# A minibinder for the chaperone CsgH

The target is CsgH, a curli-like amyloid fiber formation chaperone from Noviherbaspirillum.

Target sequence: MTMTPDADLQVWLDTHANQGQMRIIPYVKSMKDVLLEFRMQVVQQGRGGSSRVSQQGQVHVPAAQAMPLAQVKVGMTDRESCSVELSLRKDGVDAGVYRFDCQEPGRTH

Starting binder sequence: DLDDGPYASEIKKISDDEYEIKAKVKIGKNKYIPSIVIPKFEGPKEDEESSKAKIAFDINGFKFKVEIELIKKN

A model of the two together, with the target as the first chain:
């Protein structure tokens, strides 16, 4: 069990808004070639209730290359909050949990 | 569009309480499996706390899963 971010990994979130939808893309850059398993959870709270979208998969990440892990497109209308939690495993070993605010579009570390 | 990364999902509102869910997996350069679509995903009924949907792929050892949960406002 590890909750500490991995020192060999850079992790960030890019978000882009268009016509009331937001595209959410976690990126990773690794010092070494690795196989990453990820679980991404997007939670939005709003006046009508809340939504939770979970995605999981795996990506082969070449050393020193920024790699997108996935993308999720969600609606932004009438939401009051947006958060992303990204859990990573590197070569089968827990490599940290990363949390982001996605209410406003842009790059977040 | 799946330009950024091997896995993509989209949750699109169709009407007041109905959503369309799409998921795609990139399996090679410019190669994808066909989209899996749930064309009418409804929010929770009056006596339910939430409604859930799940899409899963398992292709050549690559596993991709999308779960969507809509939760009623109290």
């Amino acid at each position: 069990m590890t909750m500490t971010p991995d020192a060999d990994l850079q992790v960030w979130l890019d978000t882009h808004a268009n016509q009331g939808q937001m595209r959410i893309i976690p990126y990773v850059k690794s010092m070494k070639d690795v196989l990453l398993e990820f679980r991404m959870q997007v939670v939005q709270q709003g006046r009508g209730g809340s939504s939770r979208v979970s995605q999981q998969g795996q990506v082969h990440v070449p050393a020193a290359q920024a790699m997108p892990l996935a993308q999720v497109k969600v609606g932004m209308t009438d939401r009051e909050s947006c958060s992303v939690e990204l859990s990573l495993r590197k070569d089968g070993v827990d490599a940290g949990v990363y949390r982001f605010d996605c209410q406003e579009p842009g790059r977040t570390h | 569009d799946l330009d950024d990364g091997p896995y993509a999902s989209e949750i699109k509102k169709i009407s007041d309480d109905e959503y369309e869910i799409k998921a795609k997996v990139k399996i090679g350069k410019n190669k994808y499996i066909p989209s899996i679509v749930i064309p009418k995903f409804e929010g929770p009924k009056e006596d339910e706390e939430s409604s859930k949907a799940k899409i899963a792929f398992d292709i050549n050892g690559f596993k991709f899963k999308v779960e969507i949960e809509l939760i009623k406002k109290n």

Every structure and binding outcome here is a computed prediction, and none comes from an experiment.

## The binder's first and fifth strands

Q: Binder Tyr7, in the first strand, lies against target Phe38, Gly57, Gln58, Val59 and Ala70 and hydrogen bonds to the Gln58 backbone. Nearby Ser9 hydrogen bonds to target Gln55. What do Tyr7Ile and Ser9Val do together?

A: Predicted affinity increases, and this variant becomes the running best. Ile7 keeps only Ala70 from that patch, Val9 rests against Gln55, and the backbone hydrogen bonds to target Gln71 and Lys73 remain. Binder Pro6 gains target Leu69, binder Phe64 shifts from Gln55 to Gly57, and binder Asp4 loses its salt bridge to target Arg23. Compact, hydrophobic, strand-favoring residues may suit this pairing, though neither mutation can take the credit alone.

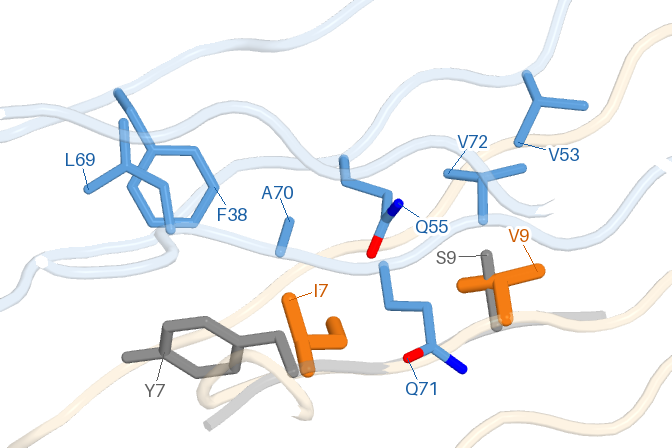
Tyr7Ile and Ser9Val near target Phe38, Gln55, Ala70 and Gln71, with old side chains gray, new ones orange and target residues blue. Only one of the repeated predictions is pictured each time, with dashes for its possible hydrogen bonds; only those that persist from model to model count as bonds in the text.

Q: Binder Ile71, in the fifth strand, makes a backbone hydrogen bond with target Ser50. How does Ile71Lys fare?

A: Computed binding is about the same, so the running best stands. Lys71 keeps the bond, which suggests that the backbone matters more here than the side chain.

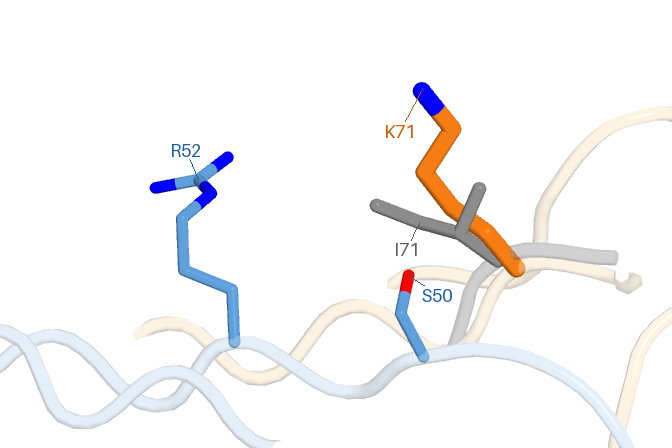
Ile71Lys beside target Ser50 and Arg52.

Q: Also in the fifth strand, binder Phe62 leans against target Gln58 and His60. What follows from Phe62Asp?

A: The calculation strongly disfavors it and finds no reliable bound arrangement. A short, charged side chain probably cannot replace the broad surface of the ring.

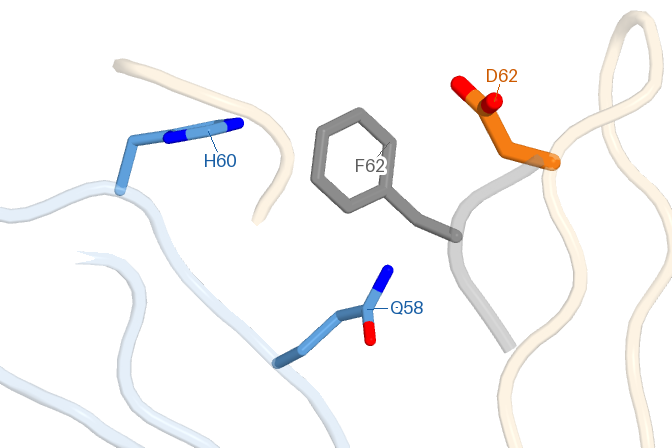
Phe62Asp by target Gln58 and His60, with the variant laid onto the earlier design's pose.

## Along the binder's first strand

Q: Binder Gly5 only grazes the target loop of Pro68, Leu69 and Ala70. What happens with Gly5Leu?

A: Predicted affinity decreases sharply, and the binder's placement becomes uncertain. Leucine may crowd the loop, or the strand may need backbone angles that glycine adopts more easily.

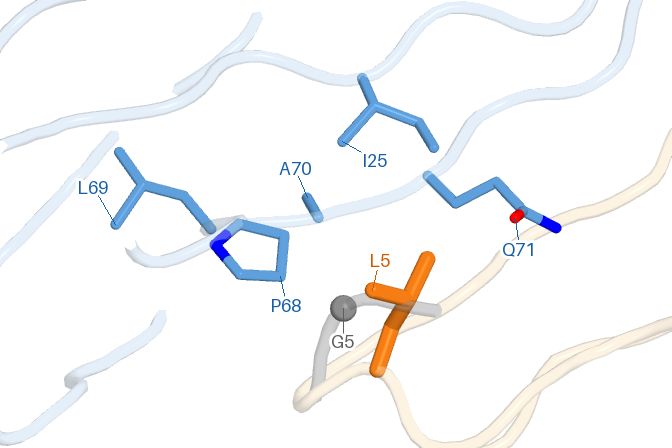
Gly5Leu near target Pro68, Leu69 and Ala70.

Q: Binder Ile11 sits against target Val53 and pairs its backbone with target Lys73. What is the effect of Ile11Val?

A: Computed binding goes far down, with no dependable model of the complex. Valine is just one carbon smaller, so the position may need a side chain long enough to reach across to the target.

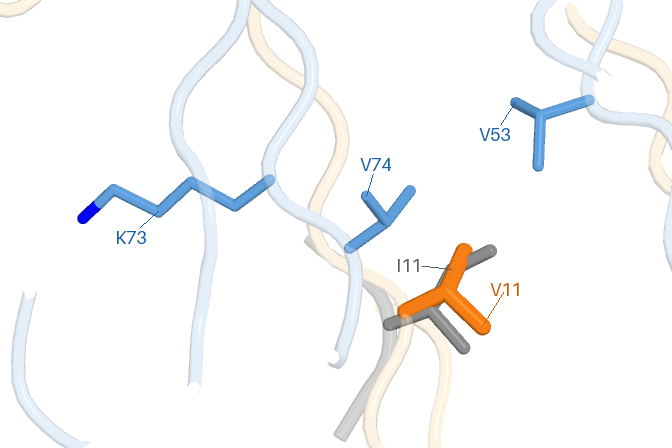
Ile11Val with target Val53, Lys73 and Val74.

Q: What if Gly5Leu and Ile11Val are combined, changing the binder both beside the target's Pro68 loop and at its Val53?

A: The pair is strongly disfavored by the calculation, and the docking is again unresolved. Neither mutation appears to offset the other.

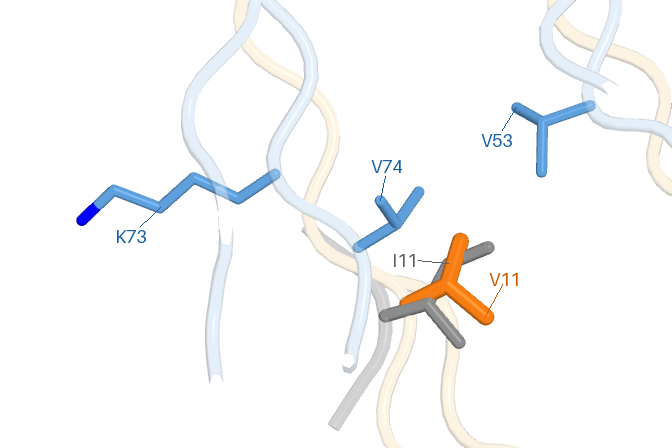
Ile11Val, from the variant that also carries Gly5Leu, near target Val53, Lys73 and Val74.

Q: Binder Ala8 makes glancing contact with target Gln71. How does Ala8Asp fare alongside Ile11Val, at the contact with target Val53?

A: Predicted affinity decreases greatly, and no trustworthy complex emerges. Ile11Val does this alone, so the variant says little about the aspartate.

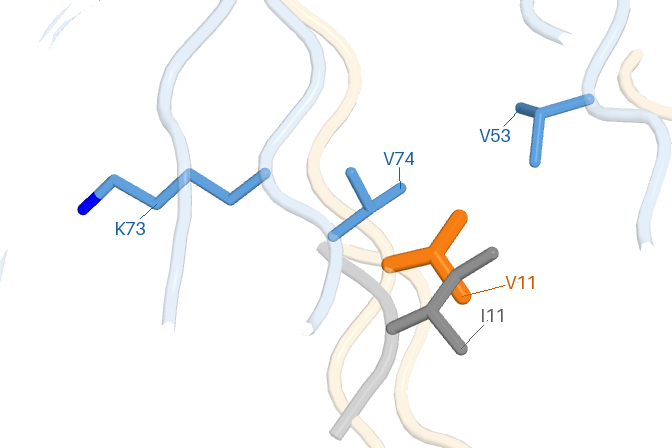
Ile11Val near target Val53, Lys73 and Val74, with this double variant laid onto the earlier design's pose.

Q: And what if Ala8Asp, beside target Gln71, is paired with Ile71Lys, where the binder backbone meets target Ser50?

A: Computed binding goes down steeply, leaving the binder without a settled position. Since Ile71Lys alone is neutral, suspicion falls on Asp8. Aspartate is a poor strand former and may disturb the pairing.

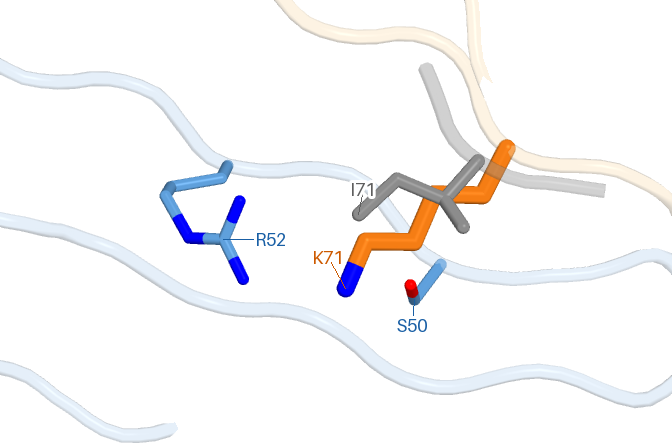
Ile71Lys near target Ser50 and Arg52, with this double variant laid onto the earlier design's pose.

Q: Binder Gly5 and Ala8 lightly touch the target between Pro68 and Gln71. What comes of Gly5Leu with Ala8Asp?

A: This variant is heavily disfavored by the calculation, and its binding mode is unclear. Gly5Leu is enough to explain that, so any cost of Asp8 is hidden.

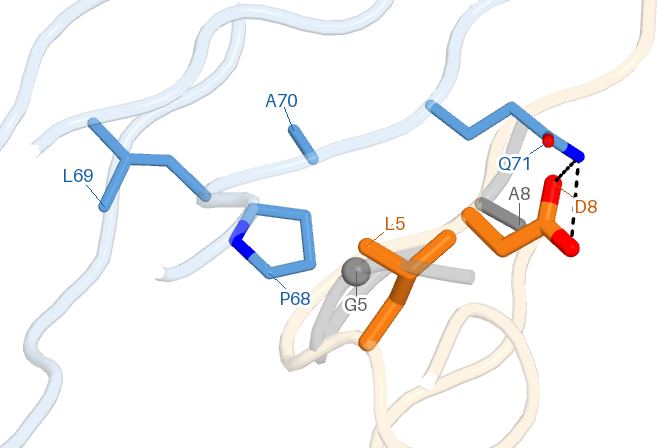
Gly5Leu and Ala8Asp along target Pro68, Leu69, Ala70 and Gln71.

## Around target Arg52 and Val53

Q: Binder Glu10 lies along target Lys73, while binder Glu69 has both backbone pairing and a salt bridge with target Arg52. What do Glu10Gly and Glu69Ile do?

A: Predicted affinity decreases by a wide margin, and the complex cannot be modelled with confidence. Both mutations remove a negative charge beside a positive target residue, and glycine may also loosen the first strand. Their shares cannot be separated.

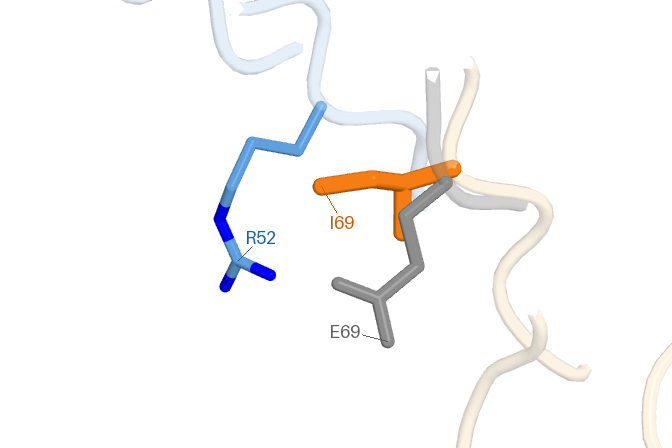
Glu69Ile opposite target Arg52, with the variant laid onto the earlier design's pose.

Q: Binder Ile68 meets target Val53 from the fifth strand. How does its isomer compare, in Ile68Leu?

A: Computed binding goes down. Leu68 only skims target Ser51, Arg52 and Val53, and a new contact between binder Lys73 and target Gly49 does not compensate. Isoleucine branches closer to the backbone, a shape that probably fits Val53 better.

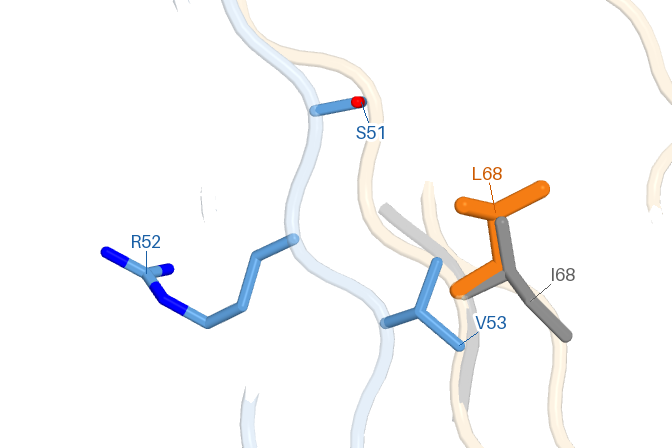
Ile68Leu facing target Ser51, Arg52 and Val53.

Q: Back in the first strand, binder Ile11 touches target Val53 and pairs with target Lys73. What does Ile11Arg bring?

A: Predicted affinity is essentially unchanged, and the running best keeps Ile11. Arg11 gives up Val53 but hydrogen bonds to target Ser51, lies against target Val74 and retains the backbone pairing. Taken with the valine result, this suggests that reach matters more here than being hydrophobic.

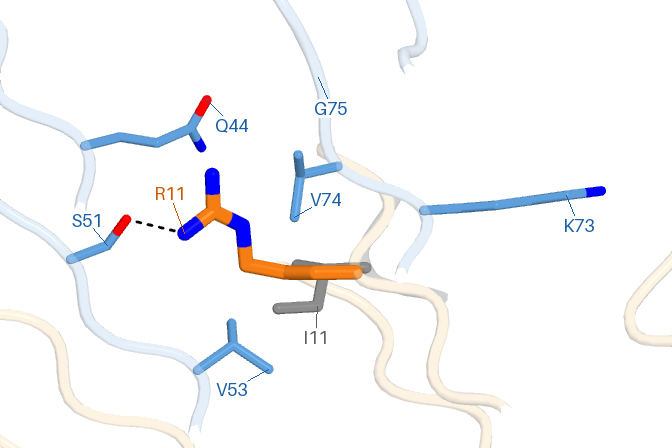
Ile11Arg among target Ser51, Val53, Lys73 and Val74.

## Beside target Ala70 to Lys73

Q: Binder Gly5 brushes the target's Pro68 loop, and binder Ile7 rests on target Ala70 while pairing with Gln71. What results from Gly5Phe with Ile7Thr?

A: The calculation disfavors the combination. Phe5 hardly reaches Pro68, and Thr7 keeps its backbone bond but loses Ala70. The smaller, polar threonine may cover that spot poorly, and the ring seems to add little in return, but either mutation could be responsible.

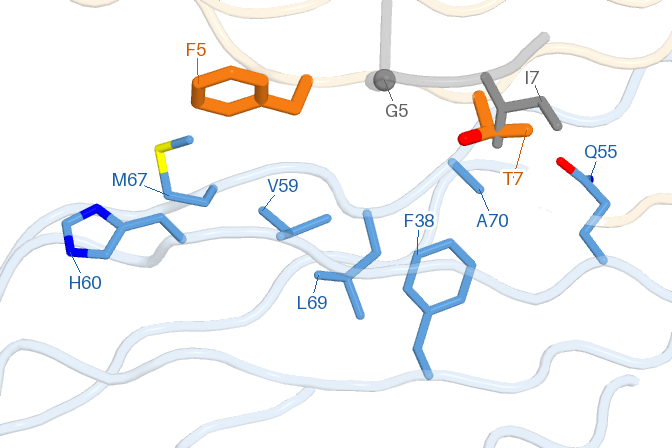
Ile7Thr and Gly5Phe near target Phe38, Val59, Leu69 and Ala70.

Q: Binder Val9 contacts target Gln55 and pairs with Gln71 and Lys73, while binder Leu70 sits against target Ser51. How do Val9Ile and Leu70Lys fare?

A: Computed binding goes down drastically, and no convincing placement is found. Ile9 may overfill its space, or Lys70 may bring charge where a hydrophobic side chain fits better. Neither is tested alone.

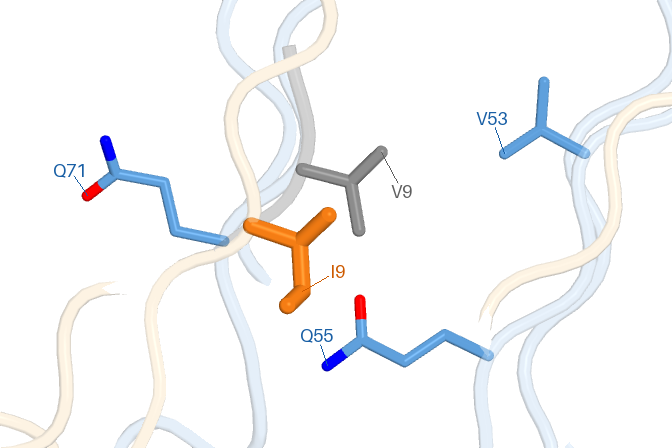
Val9Ile near target Val53, Gln55 and Gln71.

Q: Binder Glu10 runs alongside target Lys73. What is the outcome of Glu10Ile?

A: Predicted affinity decreases. Ile10 still touches Lys73 and binder Ala8 settles against target Gln71, but binder Ile7 loses target Ala70. As with Glu10Gly, a negative charge near the lysine is gone, which may matter even though no salt bridge is modelled there.

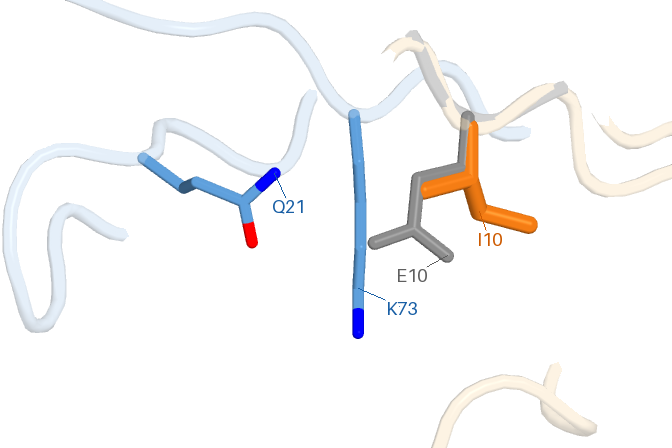
Glu10Ile beside target Gln21 and Lys73.

## The binder's N-terminal loop and target Gln71

Q: Binder Asp4, in the loop before the first strand, has only faint contact with target Pro68 and Gln71. What does Asp4Pro do?

A: Computed binding goes up greatly, and this variant becomes the running best. Pro4 merely grazes target Gln58, while binder Pro6 now rests against target Pro68. These contacts hardly explain so large a gain. Proline may stiffen the loop and help position the strand that follows.

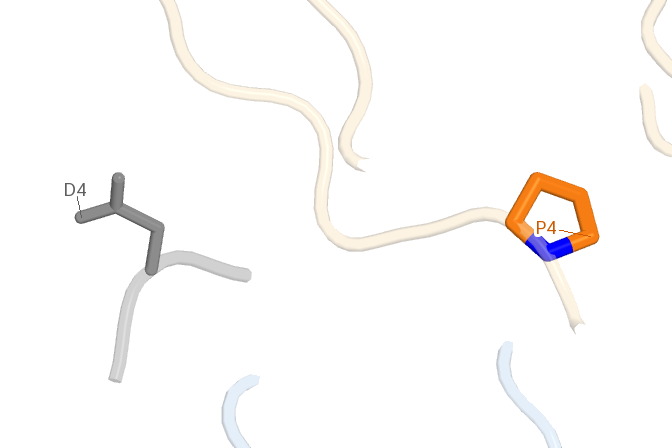
Asp4Pro, with the old binder laid onto the new pose and no target residue close enough to be drawn.

Q: In the running best, binder Ala8 sits against target Gln71 and binder Phe62 against target Gln58. What happens with Ala8Asp and Phe62Leu?

A: The variant is strongly disfavored by the calculation. Asp8 touches Gln71 and hydrogen bonds to it, and Leu62 still meets Gln58, so the contacts do not account for the drop. Either mutation could contribute.

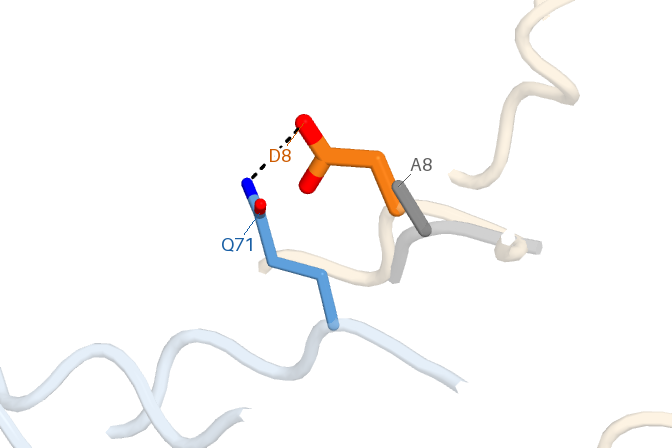
Ala8Asp, from the variant that also carries Phe62Leu, beside target Gln71.

Q: What does Ala8Asp do by itself, at that same binder contact with target Gln71?

A: Predicted affinity decreases sharply. Asp8 again hydrogen bonds to Gln71, but binder Ile11 loses target Val53. The aspartate may unsettle the strand at a cost its hydrogen bond cannot repay. It is damaging enough alone that the effect of Phe62Leu remains unknown.

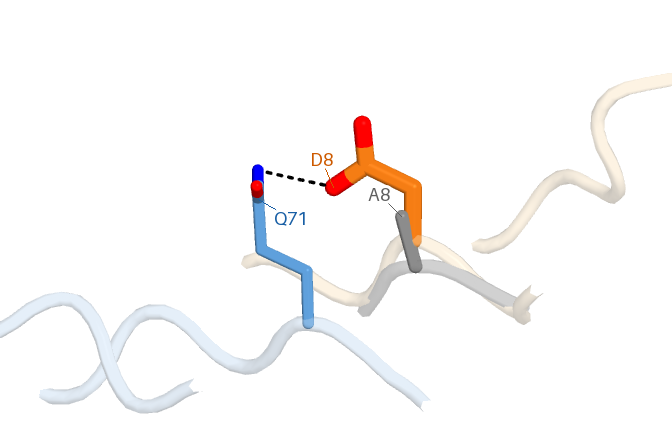
Ala8Asp alone beside target Gln71.

## The whole interface

The best design overall carries Asp4Pro, Tyr7Ile and Ser9Val. Its predicted affinity is far above that of the starting binder, and its interface is modelled with confidence.

Final binder sequence: DLDPGPIAVEIKKISDDEYEIKAKVKIGKNKYIPSIVIPKFEGPKEDEESSKAKIAFDINGFKFKVEIELIKKN

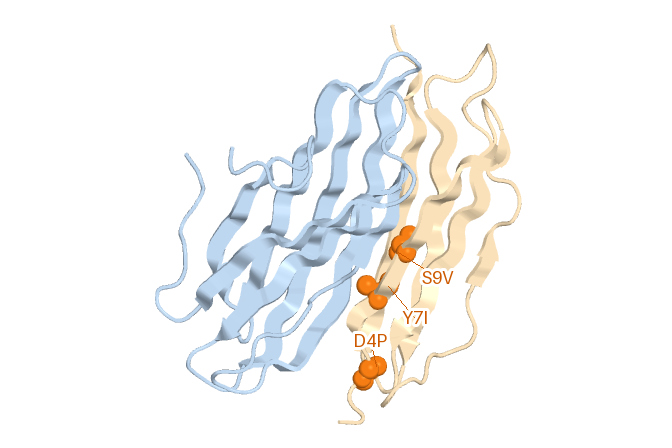
The final complex, with the target pale blue, the binder pale orange and the side chains that differ from the start as orange spheres.

The predictions favor a binder that pairs backbones with two target strands. Binder residues 7, 9 and 11 pair with target Gln71 and Lys73, and binder residues 65, 67, 69 and 71 pair with target Gln56, Ser54, Arg52 and Ser50.

In the binder's first strand, they favor hydrophobic Ile7 and Val9, as a pair, against target Ala70 and Gln55. They also favor small residues at 5 and 8, glutamate at 10 beside target Lys73, and isoleucine or the longer arginine at 11. Proline suits the preceding loop at position 4. In the fifth strand, they favor Phe62 against target Gln58 and Ile68 against target Val53, while position 71 accepts isoleucine or lysine. Glu69 and Leu70 seem worth keeping, though each is changed only alongside another mutation.

The changes the predictions advise against are bulk at binder position 5, aspartate at 8 or 62, loss of the glutamate at 10, and the seemingly mild Ile11Val and Ile68Leu.